# Mutations in a minibinder against RecX

The target was the bacterial regulatory protein RecX.

Target sequence: MNLGPDEAYHKAQDLLARRNHFSTELRQKLKVRGFAATDIDSAIDRLTEYGYLDDLNNGRQLAANYLWQKGYGRLMIAQRLRKKGLSAALVQQITAELFAGVSATELEKLFSRLSRKARGDIYTYLYRRGFLPEEIESFVTRYREGYFEG

Starting binder sequence: SRRVERERRRLERRLERLFARLEALDDNSTLEEILAIKREYEALLREMRRAVEASGGDPRLKDLTAWAQLIGELQFEYAFWQYERAQERRAAAA

Predicted complex (target, then binder):
């Protein structure tokens, strides 16, 4: 029996009702279920048109969670968004917007929280989480001088 | 096409291997090791640009090339900075 565009659309809606998806993830799930590529394209287009699927907004929310909940830096966030299937342009837009909105005070509070978890060199710890040298340097200098004691 | 997608995957795997080598470097790594990886990266970027041109501007190859440039700028900035910090530590210990 042939699976059609309405069946692809309804299956996609069911998947989205369970949780949010990026377009590439949803395409793969529909492909595995045997839907034709044209029916998958039609379903994705309909969901995007109706606002049920929005890779930019999903990526913005995920990137913010990576920063504030996971404590990941710009490099790691970019790599993780890329693995979700986002284009280089979207990854660049999302990471640029996110980090442009971070104040120095917010970043220092985040680094203070992360530093309490560090074992060994704080530079290496923040580097491994994907933070850039210029983001780290000011904090590490003050941390080694005891600026944050007390 | 299938041919373009095979080329894109081949180029992407080479990019991933390059960055894996860069990420494996430590404080004992030499400047020449970083520069060698950078030269390979620059050669790979040139190859990607040629593939984009040969394909007539295929969107997937263009996207991979933009990704390679974006992520490479980040990766090498940190690699050179970490090298300089290691040199400063050696000078301070002397």
């Amino acid at each position: 029996m042939n699976l059609g565009p309405d069946e692809a659309y309804h299956k996609a809606q069911d998947l989205l009702a369970r949780r949010n998806h990026f377009s590439t993830e949803l395409r793969q799930k529909l492909k595995v279920r045997g839907f034709a590529a044209t029916d998958i394209d039609s379903a994705i287009d309909r969901l995007t048109e109706y606002g049920y699927l929005d890779d930019l907004n999903n990526g913005r929310q995920l990137a913010a969670n990576y920063l504030w909940q996971k404590g990941y830096g710009r490099l790691m966030i970019a790599q993780r968004l890329r693995k979700k299937g986002l284009s280089a342009a979207l990854v660049q837009q999302i990471t640029a917007e996110l980090f442009a909105g971070v104040s120095a005070t917010e970043l220092e509070k985040l680094f203070s929280r992360l530093s309490r978890k560090a074992r060994g060199d704080i530079y290496t710890y923040l580097y491994r989480r994907g933070f850039l040298p210029e983001e780290i340097e000011s904090f590490v200098t003050r941390y080694r001088e005891g600026y944050f004691e007390g | 096409s299938r041919r373009v997608e095979r080329e894109r995957r081949r180029l992407e795997r080479r990019l991933e291997r390059l960055f894996a080598r860069l990420e494996a470097l430590d404080d004992n790594s030499t400047l020449e090791e970083i520069l060698a990886i950078k030269r390979e990266y620059e050669a790979l970027l040139r190859e990607m640009r040629r593939a984009v041109e040969a394909s007539g501007g295929d969107p997937r190859l263009k996207d991979l090339t933009a990704w390679a440039q974006l992520i490479g700028e980040l990766q090498f900035e940190y690699a050179f900075w970490q090298y300089e910090r290691a040199q400063e530590r050696r000078a301070a210990a002397a």

All structures and effects on binding described here came from computer prediction, not from measurement.

## Leu70 to Val

Putting Val in place of the binder's Leu70 lowered predicted affinity. In the third helix, Leu70 had rested against the target's Gln92, which the shorter valine hardly reached. The binder's Trp81 also lost its hydrogen bond and packing with the target's Glu137. The starting design was retained.

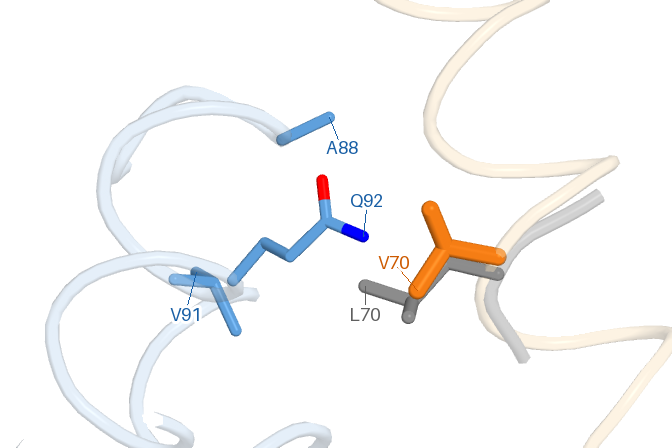
Leu70 to Val near Ala88, Val91 and Gln92, with the old side chain gray, the new one orange and target residues blue. In every panel, a dashed line is a polar contact in that particular model; only those that persist from model to model count as bonds in the text.

## Trp67 to Glu and Gln82 to Leu

This mutant was predicted to bind far worse and could not be placed reliably on RecX. The binder's Trp67 had covered the target's Ala78, Gln79 and Arg82, whereas its Gln82 only grazed the target's Tyr127. Losing the large ring was the likelier cause, but the pair could not establish that.

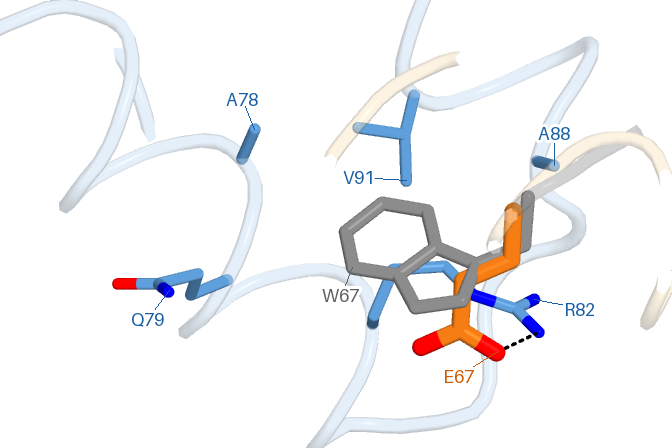
Trp67 to Glu beside the target's Ala78, Gln79, Arg82, Ala88 and Val91.

## Glu23 to Leu and Asp63 to Ser

The computed effect of these mutations was strongly unfavorable, leaving no dependable binding arrangement. Glu23, in the binder's first helix, had only skimmed the target's Gln79. The binder's Asp63 had formed a salt bridge with the target's Arg82, packed against Ser87 and hydrogen-bonded to the Ala88 backbone. Uncharged serine cannot form that bridge, a plausible but unisolated cause.

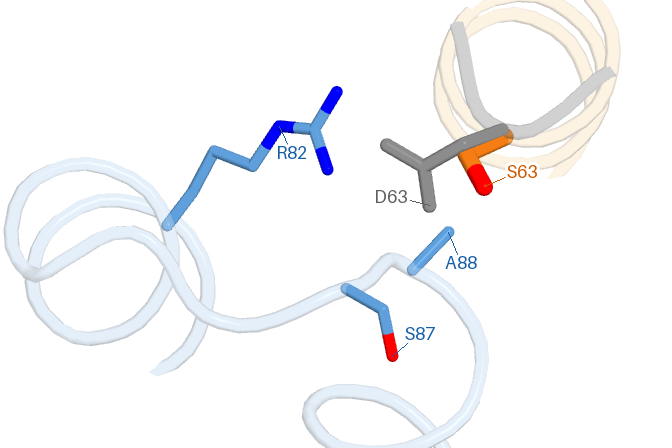
Asp63 to Ser, overlaid on the earlier pose, with the target's Arg82, Ser87 and Ala88.

## Ile71 to Val

With Ile71 changed to Val, the modelled complex seemed about as tightly bound. Removing one carbon reduced this binder residue's packing against the target's Leu75 to a light touch, apparently at little cost. The mutation was not kept.

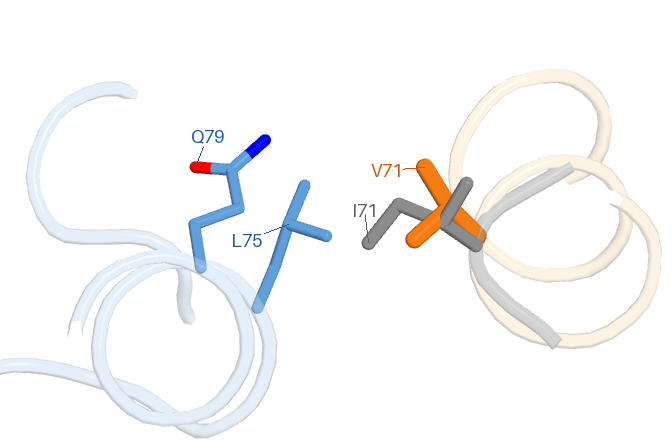
Ile71 to Val near the target's Leu75 and Gln79.

## Arg85 to Gln

When Gln replaced the binder's Arg85, predicted affinity fell sharply and the binder's placement became uncertain. Arg85 had lain against the target's Tyr123. Arginine's long, positively charged side chain suits an aromatic neighbor, and glutamine may have lacked the necessary reach or charge.

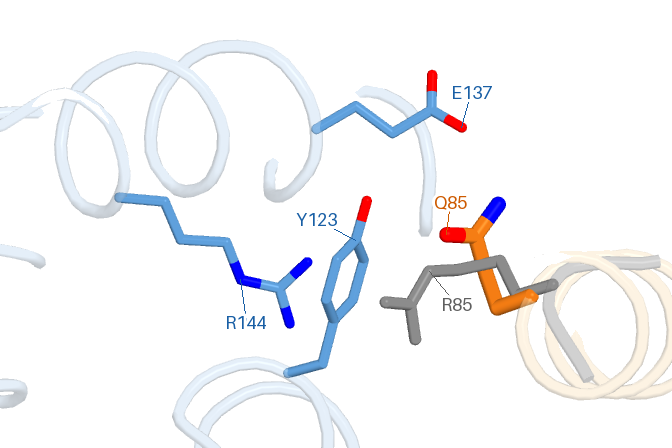
Arg85 to Gln, overlaid on the earlier pose, with the target's Tyr123, Glu137 and Arg144.

## Leu74 to Asp

The Leu74 to Asp mutant was expected to bind much worse, and no trustworthy complex emerged. The binder's Leu74 had made a hydrophobic contact with the target's Leu75. Aspartate probably removed that packing while placing a charge where it would be poorly hydrated.

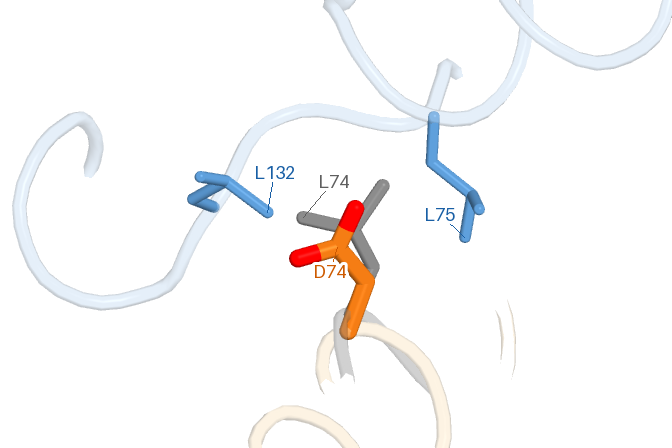
Leu74 to Asp, overlaid on the earlier pose, with the target's Leu75 and Leu132.

## Leu70 to Phe

Changing the binder's Leu70 to Phe was favorable for predicted binding. The ring preserved the contact with the target's Gln92 and also reached Ala78. The binder's Trp67 gained packing against the target's Val91, and its Gln82 against Tyr127, although its Trp81 lost packing with Glu137. Together with the valine result, this suggested room for a larger hydrophobic side chain. This mutant became the best design so far.

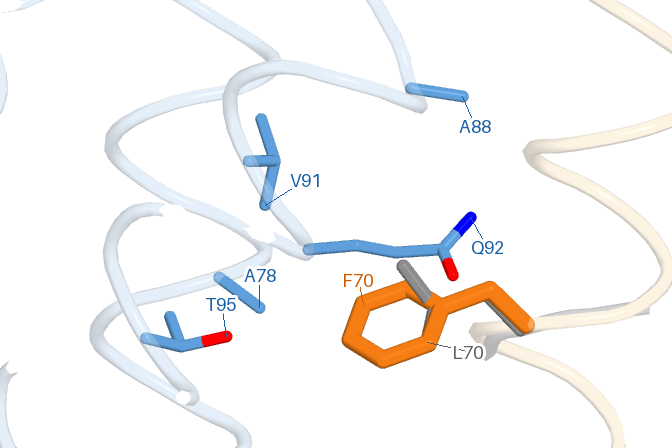
Leu70 to Phe among the target's Ala78, Ala88, Val91, Gln92 and Thr95.

## Trp67 to Glu

With Trp67 changed to Glu in the Phe70 design, binding appeared far weaker in the prediction, which gave no reliable pose. The binder's tryptophan had spanned the target's Ala78, Arg82 and Val91. Made alone, this mutation suggested that a negative charge near that arginine could not replace the ring's broad packing surface.

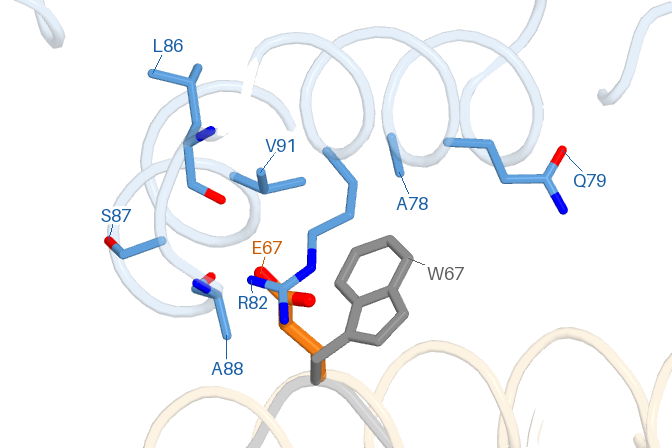
Trp67 to Glu, overlaid on the earlier pose, with the target's Ala78, Gln79, Arg82, Ala88 and Val91.

## Ala66 to Val

When Val was introduced at the binder's Ala66, predicted affinity held roughly steady. Alanine had brushed the target's Ala88 and Gln92. Valine packed against Ala88, as the binder's Trp67 now did too, but the added contact brought no clear benefit. Ala66 was retained.

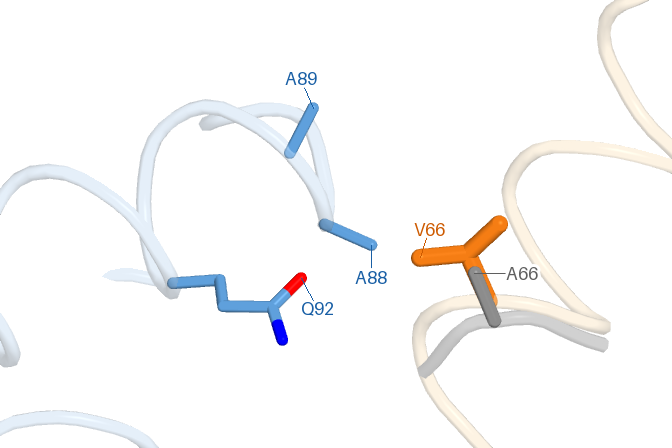
Ala66 to Val near the target's Ala88, Ala89 and Gln92.

## Leu64 to Tyr

The Leu64 to Tyr mutant was predicted to bind far worse. Both side chains at this binder position made only glancing contact with the target's Arg82, so the contacts did not explain the loss.

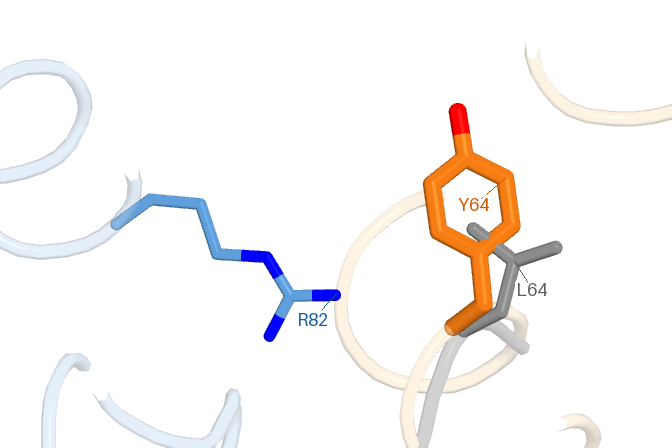
Leu64 to Tyr beside the target's Arg82.

## Glu77 to Asp and Trp81 to Phe

Together, these mutations were about neutral for computed binding. The binder's Glu77 had packed against the target's Pro133, close to the similarly charged Glu134. Aspartate drew back from both. At binder position 81, phenylalanine kept the packing with the target's Tyr123 and Pro133, but lost that with Tyr127 and Ile136, along with the hydrogen bond to Glu137. Reduced repulsion may have offset these losses. Neither mutation was kept.

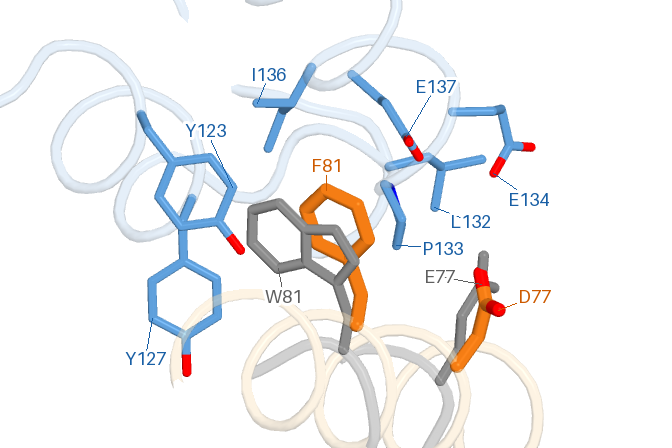
Trp81 to Phe and Glu77 to Asp with the target's Tyr123, Tyr127, Pro133, Glu134, Ile136 and Glu137.

## Asp63 to Val and Glu77 to Met

With both mutations, the modelled complex seemed much more loosely bound, and its geometry was uncertain. Valine could not reproduce the binder's Asp63 salt bridge to the target's Arg82 or its hydrogen bond to the Ala88 backbone. Methionine removed the binder's negative charge near the target's Pro133 and Glu134. The result echoed the earlier loss of Asp63, but again a second mutation obscured the cause.

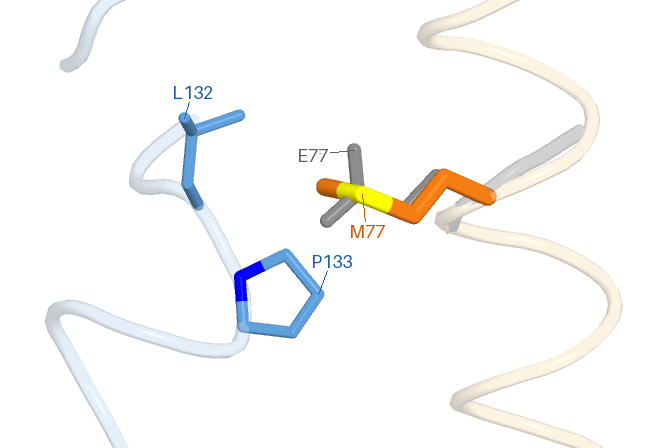
Glu77 to Met, overlaid on the earlier pose, with the target's Leu132 and Pro133.

## Gln82 to Thr

Replacing the binder's Gln82 with Thr left predicted affinity essentially unchanged. Both residues packed against the target's Tyr127, suggesting that a smaller polar side chain sufficed. Gln82 stayed in the best design so far.

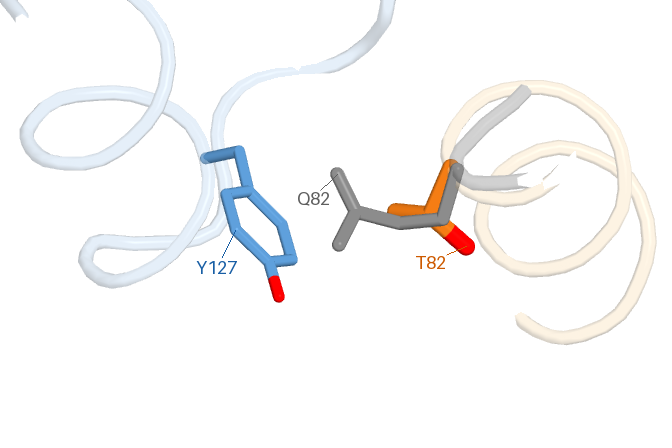
Gln82 to Thr beside the target's Tyr127.

## Asp63 to Glu

The Asp63 to Glu mutant was computed to bind much worse. Yet glutamate preserved the interactions with the target's Arg82, Ser87 and Ala88. The binder's Trp67 and Trp81 even gained packing with the target's Ala88 and Glu137, respectively, and its Arg89 formed a salt bridge with the target's Asp121. These contacts did not account for the decline, although the extra methylene may have fitted poorly.

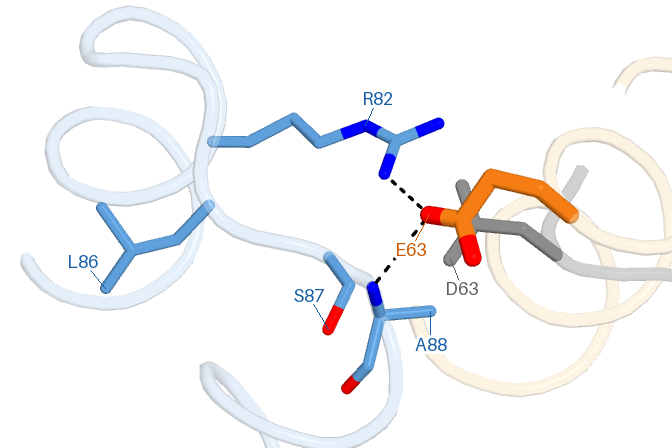
Asp63 to Glu with the target's Arg82, Leu86, Ser87 and Ala88.

## Gln75 to Lys and Glu77 to Gln

The predicted effect of this pair was favorable. The binder's Gln75 had scarcely touched the target's Leu75 and Gln79, whereas lysine donated a hydrogen bond to Gln79. The binder's Gln77 still packed against the target's Pro133, without a like charge facing Glu134, and its Trp81 regained packing with Glu137. Either mutation could have helped, and both were kept.

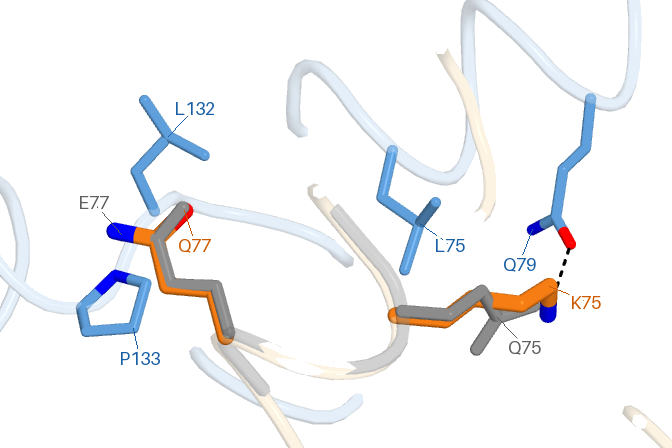
Glu77 to Gln and Gln75 to Lys with the target's Leu75, Gln79, Leu132 and Pro133.

## Leu70 to Phe, Gln75 to Lys and Glu77 to Gln combined

The best design overall carried these three mutations. It was predicted to bind far better than the starting design, with a confidently modelled interface.

Final binder sequence: SRRVERERRRLERRLERLFARLEALDDNSTLEEILAIKREYEALLREMRRAVEASGGDPRLKDLTAWAQFIGELKFQYAFWQYERAQERRAAAA

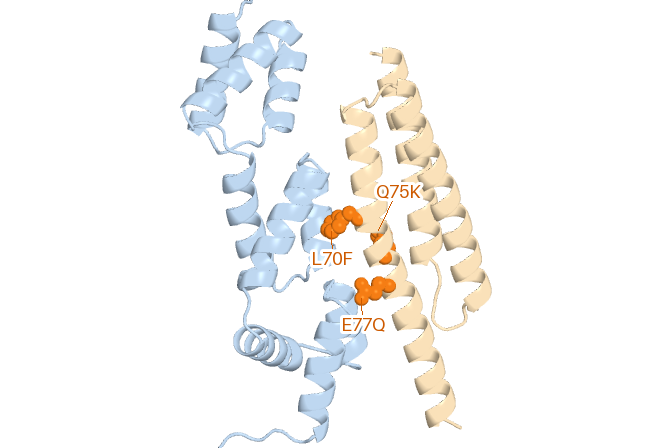
The final complex, with the target pale blue, the binder pale orange and side chains differing from the start as orange spheres.

## What the predictions favored

The binder's third helix carried the interface. At one end, the predictions favored Asp63 against the target's Arg82 and Ala88 backbone, followed by large aromatic residues, Trp67 and Phe70, over the target's Ala78. Hydrophobic Ile71 and Leu74 covered the target's Leu75. Lys75 and Gln77 were favored as a pair, offering a hydrogen bond to the target's Gln79 and a neutral neighbor for Glu134.

Farther along, the binder's Tyr78, which was never varied, packed against the target's Leu75, Tyr127 and Pro133 and hydrogen-bonded to the backbone of Gly130, Phe131 and Leu132. The binder's Trp81 and Arg85 both lay against the target's Tyr123, with Trp81 hydrogen-bonding to Glu137 and Arg85 forming a salt bridge with Asp121, despite the nearby positive Arg144.

In the binder, the predictions argued against acidic residues at 67 and 74, valine at 70, glutamine at 85, tyrosine at 64 and even the conservative glutamate at 63. Modest changes at 66, 71 and 82 were tolerated. Extra contacts alone did not guarantee better predicted binding.